# Side-chain replacements in a minibinder against a gp53-like domain

A tryptophan on a strand of the target, a gp53-like domain-containing protein from Megamonas funiformis, lay among the hydrophobic residues of the binding site. The starting design, a helical minibinder of 90 residues, met it with side chains from helices 1 and 3. All structures and binding effects described here were predicted computationally, and none is an experimental observation.

Target sequence: MCCYRILIISLGSNIGKLESNEYGYYWKLHNGIIMQFITGKSDASGFDKIQKIKYPIPFNNKIIGISISTWANGSRPAVADVIYQEITHTLTDITVLRNQREDIFESVAPRIILIGY

Starting binder sequence: SNRQELIEQFNDAMEELFSLAQEEEPDFDKIKRAARRLFNVLKKMFGFDDITQAARAMRMILKLVGNMFGLEIRMRVDEDGELDVDIRKR

Predicted starting complex, target first:
Amino acid sequence: MCCYRILIISLGSNIGKLESNEYGYYWKLHNGIIMQFITGKSDASGFDKIQKIKYPIPFNNKIIGISISTWANGSRPAVADVIYQEITHTLTDITVLRNQREDIFESVAPRIILIGY
Amino acid sequence: SNRQELIEQFNDAMEELFSLAQEEEPDFDKIKRAARRLFNVLKKMFGFDDITQAARAMRMILKLVGNMFGLEIRMRVDEDGELDVDIRKR
């Protein structure tokens, strides 16, 4: 019983499945780990723009890893000159600041990976 | 190349990776190929111009797999944007 139930579970159910909604992708592992992949709003404005970004699903207890990058749709402008930095986060959303030196009006967006439980 | 197709590709590659990694005698070459397959899905999910975030996502996943199944997995992304993985049993 144990061996073939484990094999059947291994074919589809033990690790969970990647899903998506209007806010992005999320992956729930059966041990409670959640990994989420989000693209925030594209903006062209310069200094001090703040975005509050809702996760596809809430975390239950804690976020243990956050990675934020800058992305440009369809082109490769000077994205290294615009940095999104986390201001704060909760179990449901993260707030990021668009930081740049000056005079950059490239349309870019934050891309965020979160892992937690 | 639509959202649903990427979800299916992610799930197929992830299921293969976990299934191979949990074997009593893991086949490291098969695990490396499954990891490369998953990395290619991640590059599509982030677009081909955000390989750094795909690599960060991949590193998080491989750390999880290694911790769950007692494997030491080291990865790097070469200058051509391809995943290179070294594996040993702990």

Each mutant was made from the best design so far, called the incumbent, and compared with it.

## Helix 1 and the target's loop and adjoining strands

N11F gave much poorer predicted binding. The binder's N11 had rested against target K17 and L18 and hydrogen-bonded to the L18 backbone. Phenylalanine cannot form that bond and needs more room, but the mutant could not be placed reliably on the target, so either cause remained an inference.

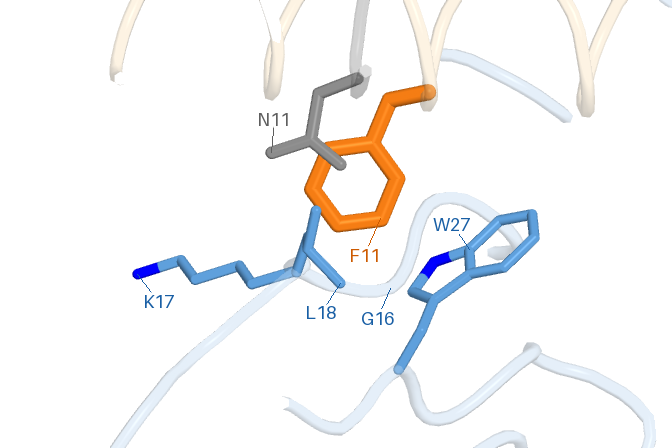
The N11F replacement, with the old side chain in gray, the new one in orange, and target G16, K17, L18 and W27 in blue. Here and below, any dashes link polar atoms that lie close in one sampled model; the text counts only contacts that most of the models share.

For I7S, predicted binding was steady, and the incumbent was kept. Isoleucine had lain against target L18 and Y25. Serine gave up Y25 but stayed on L18 and hydrogen-bonded to its backbone, which may have offset the lost hydrophobic surface.

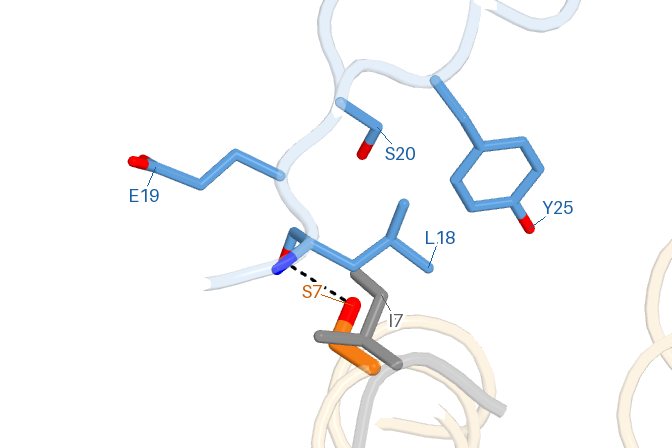
I7S beside target L18, E19, S20 and Y25.

After R3Q, the binder was expected to hold the target about as tightly as the incumbent did. Glutamine preserved the contact with target Y25 and exchanged a hydrogen bond to the N21 backbone for one to S20. This apparently even trade was not adopted.

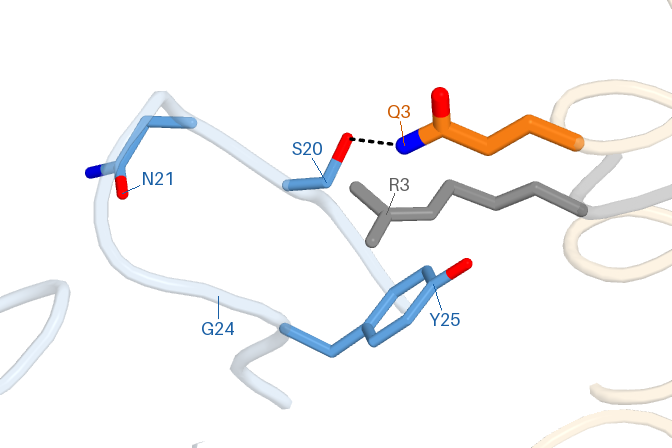
R3Q with target S20, N21, G24 and Y25.

The E15R mutant showed a loss in computed binding relative to the incumbent. Glutamate had formed a salt bridge with target K17 and leaned on target I15, whereas arginine only grazed them. Placing a positive charge beside the lysine probably removed a useful attraction.

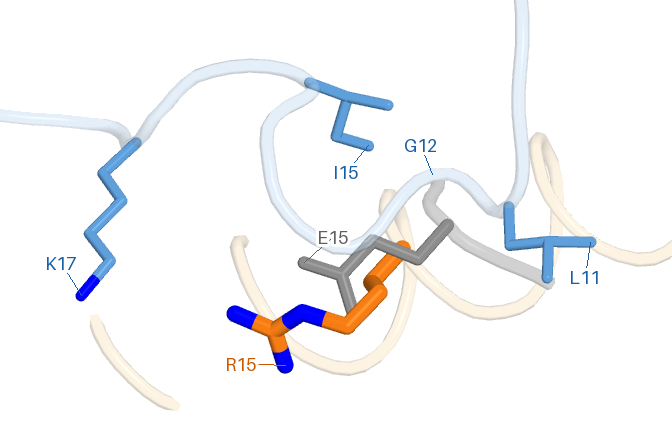
E15R near target L11, G12, I15 and K17.

## Helices 3 and 1 across the hydrophobic face and its edge

M60V left predicted binding essentially unaffected and was not retained. In helix 3, methionine had touched target M35 and I113, while valine touched M35 and I115. The hydrophobic patch seemed broad enough to accept either side chain.

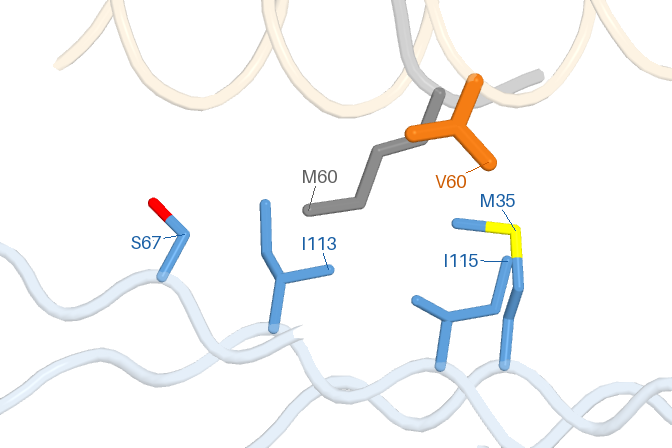
M60V with target M35, S67, I113 and I115.

For M68W, modelled binding stayed level, leaving the incumbent in place. Methionine had scarcely reached target N31, and tryptophan settled against both L29 and N31. However, the binder's L64 left target W27 and L29 for I115, suggesting that packing was redistributed with little net benefit.

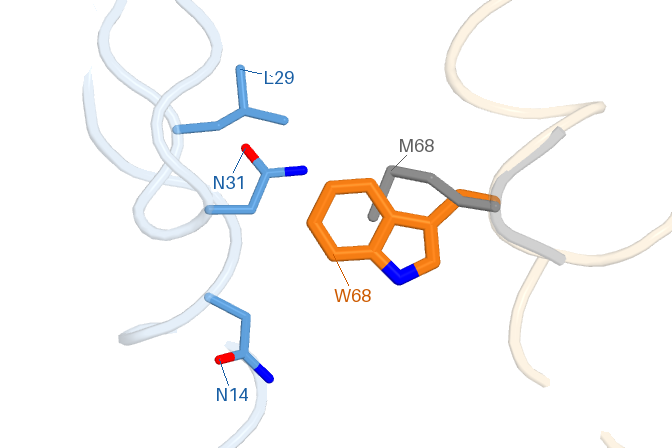
M68W beside target N14, L29 and N31.

After N11I, the binder was predicted to hold on far more loosely than the incumbent, and no dependable bound arrangement emerged. Isoleucine is close to asparagine in size but lacks its amide. This pointed to the missing hydrogen bond with the target's L18 backbone, although the branched shape could also have interfered.

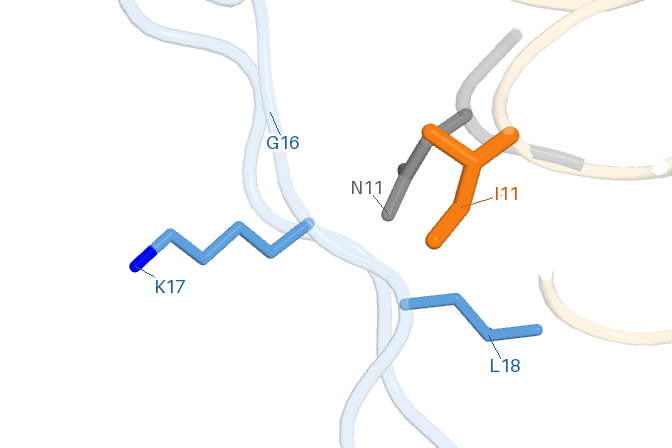
N11I with target G16, K17 and L18.

The I61Y mutant suffered a large loss in predicted binding. Isoleucine had sat against target M35, and the longer tyrosine, with its polar hydroxyl, may not have fitted these hydrophobic surroundings. The modelled complex was too uncertain to confirm this.

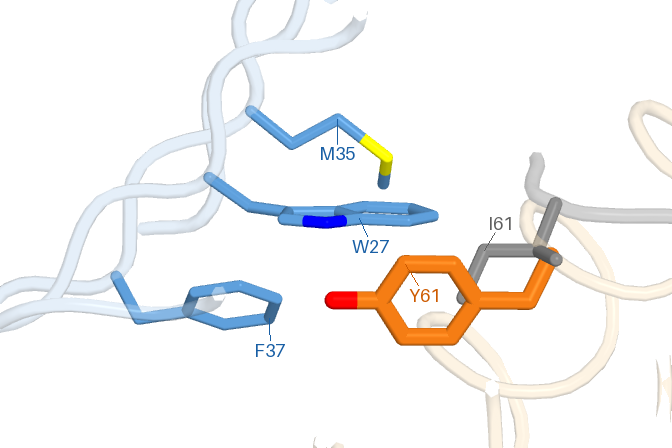
I61Y with target W27, M35 and F37.

N11Y resulted in much poorer computed binding, with no trustworthy placement of the binder. Tyrosine can form hydrogen bonds, but its hydroxyl, at the far end of a ring, was presumably unable to reproduce asparagine's short link to the backbone of target L18.

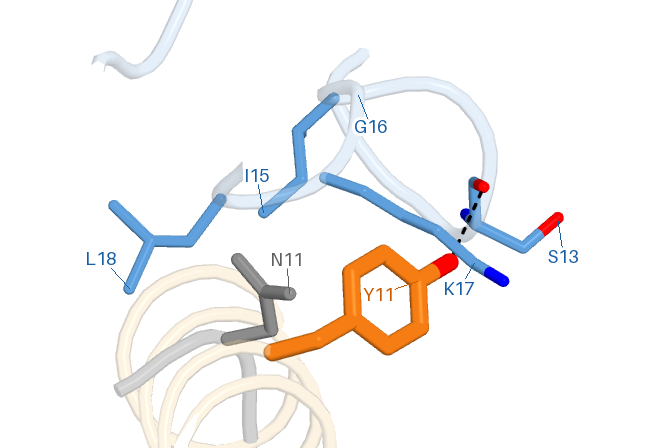
N11Y alongside target S13, I15, G16, K17 and L18.

For L64K, predicted binding was far lower. Leucine had nestled among target W27, L29 and I33, of which lysine retained only L29. The likely costs were lost packing and a charge brought into a nonpolar patch.

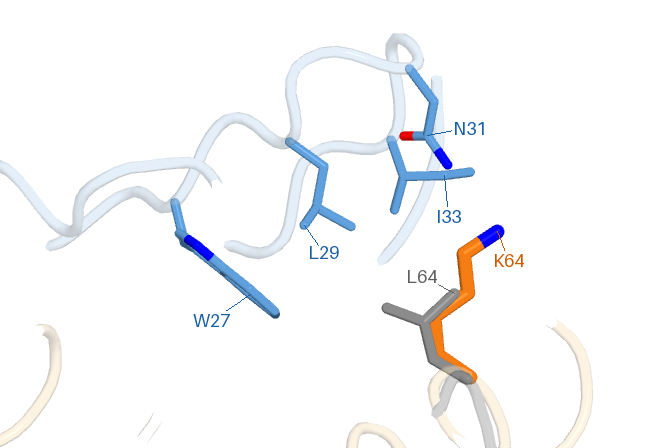
L64K with target W27, L29, N31 and I33.

After A57G, the binder was expected to grip the target more tightly, and this mutant became the incumbent. Alanine in helix 3 had only brushed target M35, F37 and I113, and glycine remained marginally in touch with M35 and I113. Elsewhere, binder M45 and L64 lost contact with target L18 and L29, respectively. The contacts did not explain the gain, though removing the methyl group may have let the helix settle differently.

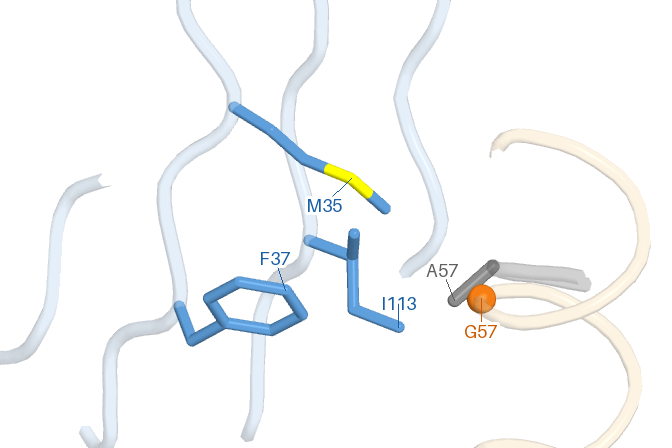
A57G opposite target M35, F37 and I113.

The N11H mutant, built on A57G, showed a large loss in modelled binding. Histidine still touched target K17 but lost both the packing on L18 and the backbone hydrogen bond, and the salt bridge from binder E15 to target K17 disappeared. Polarity alone seemed insufficient: all the replacements tried here were consistent with a need for asparagine's particular geometry.

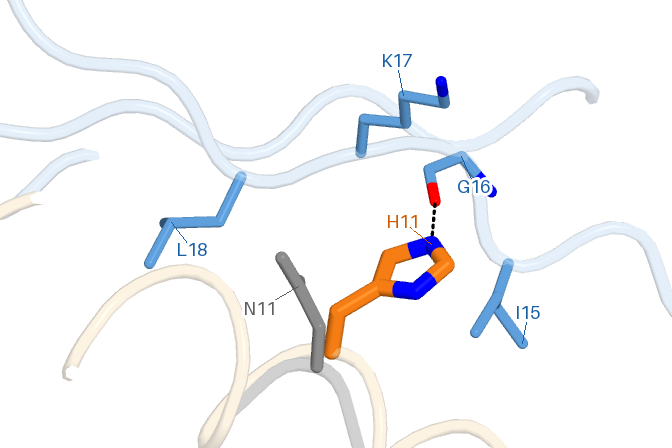
N11H beside target I15, G16, K17 and L18.

M14A improved predicted binding and was carried forward with A57G. Methionine in helix 1 had contacted target I15 and W27, while alanine kept only W27. Binder I61 now reached that tryptophan as binder L64 left it, and binder M68 lost target L29. The smaller side chain may have allowed a better fit around the indole ring.

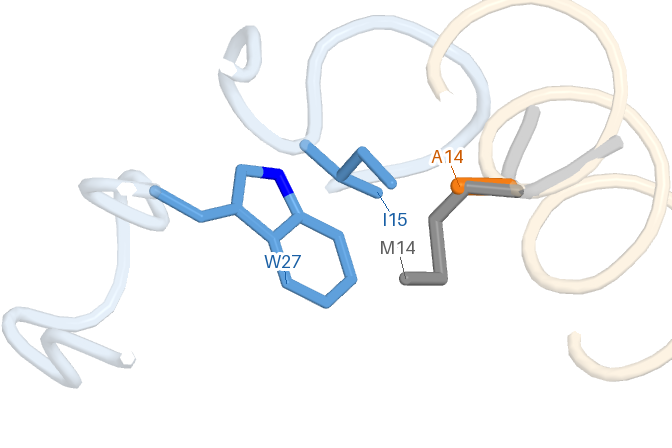
M14A with target I15 and W27.

## The start of helix 3 and the binder's periphery

For Q53M, computed binding was about the same, and glutamine was kept. It had hydrogen-bonded to the side chain of target S67 and to the backbones of S67 and R111. Methionine made none of these bonds and lay against target F37, R111 and I113, so nonpolar packing may have compensated.

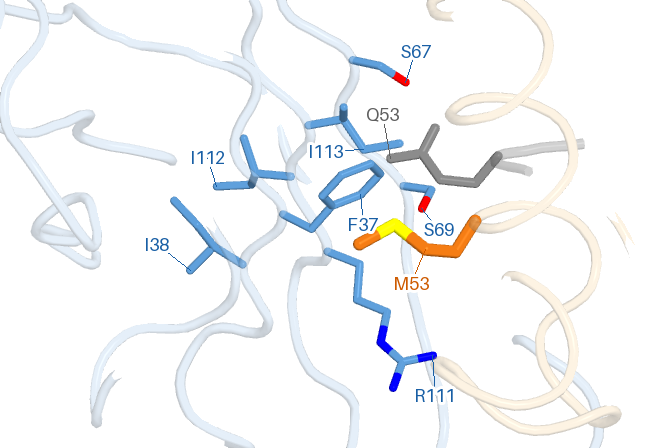
Q53M among target F37, S67, S69, R111 and I113.

After G70L, the predicted hold on the target matched the incumbent's. Neither glycine nor leucine made lasting contact with the target from this binder loop, which probably explained the indifference. The replacement was set aside.

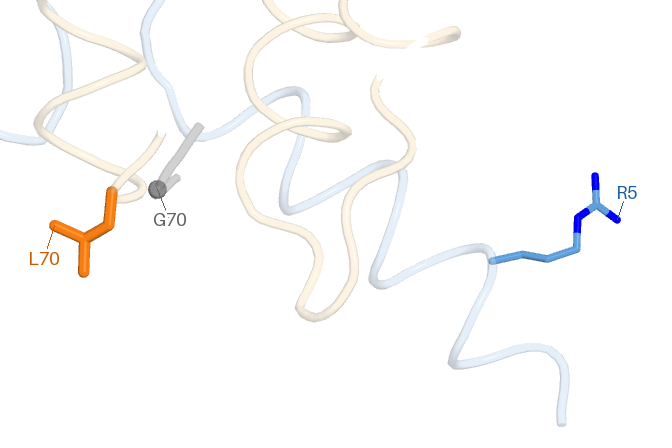
G70L with target R5.

The A55V mutant was at parity with the incumbent in predicted binding and was not adopted. Neither side chain engaged the target consistently from this helix 3 position. The neighbouring binder R56 gained a hydrogen bond to the backbone of target I68, but other contacts were lost, including the bond from binder D50 to target S69.

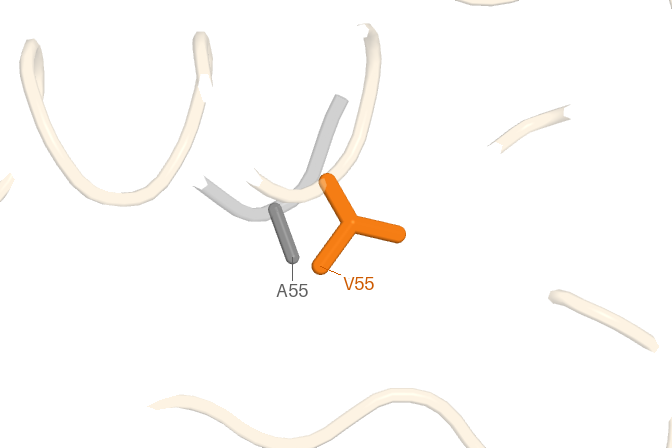
A55V, with no target residue near enough to be drawn.

## The interface as a whole

The best design combined A57G and M14A, and its predicted binding was far better than that of the start. Its interface was modelled with confidence.

Final binder sequence: SNRQELIEQFNDAAEELFSLAQEEEPDFDKIKRAARRLFNVLKKMFGFDDITQAARGMRMILKLVGNMFGLEIRMRVDEDGELDVDIRKR

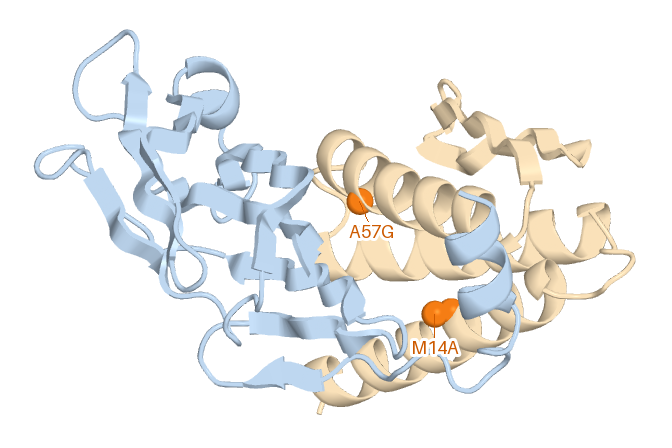
The final complex, with the target in pale blue, the binder in pale orange, and the M14A and A57G replacements as orange spheres.

Along helix 1, the predictions favored asparagine at position 11, bonded to the backbone of target L18, and glutamate at 15, paired with target K17. On helix 3, they favored aliphatic residues at 61 and 64, which finally met target W27, M35 and I33. Nearby, small side chains were preferred, with alanine at 14 against target W27 and glycine at 57 opposite target M35 and I113. Binder F10, F18 and F46 supplied aromatic packing in both the starting and final models, but were never varied.

Binder positions 3, 7, 53, 55, 60, 68 and 70 each tolerated the replacement tried, without predicted benefit. The changes to avoid were a ring or a branched hydrophobic side chain at 11, a positive charge at 15 or 64, and tyrosine at 61. Overall, the predictions favored a hydrophobic face that left room for the target's own large side chains, bordered by a well-placed backbone hydrogen bond and a complementary charge.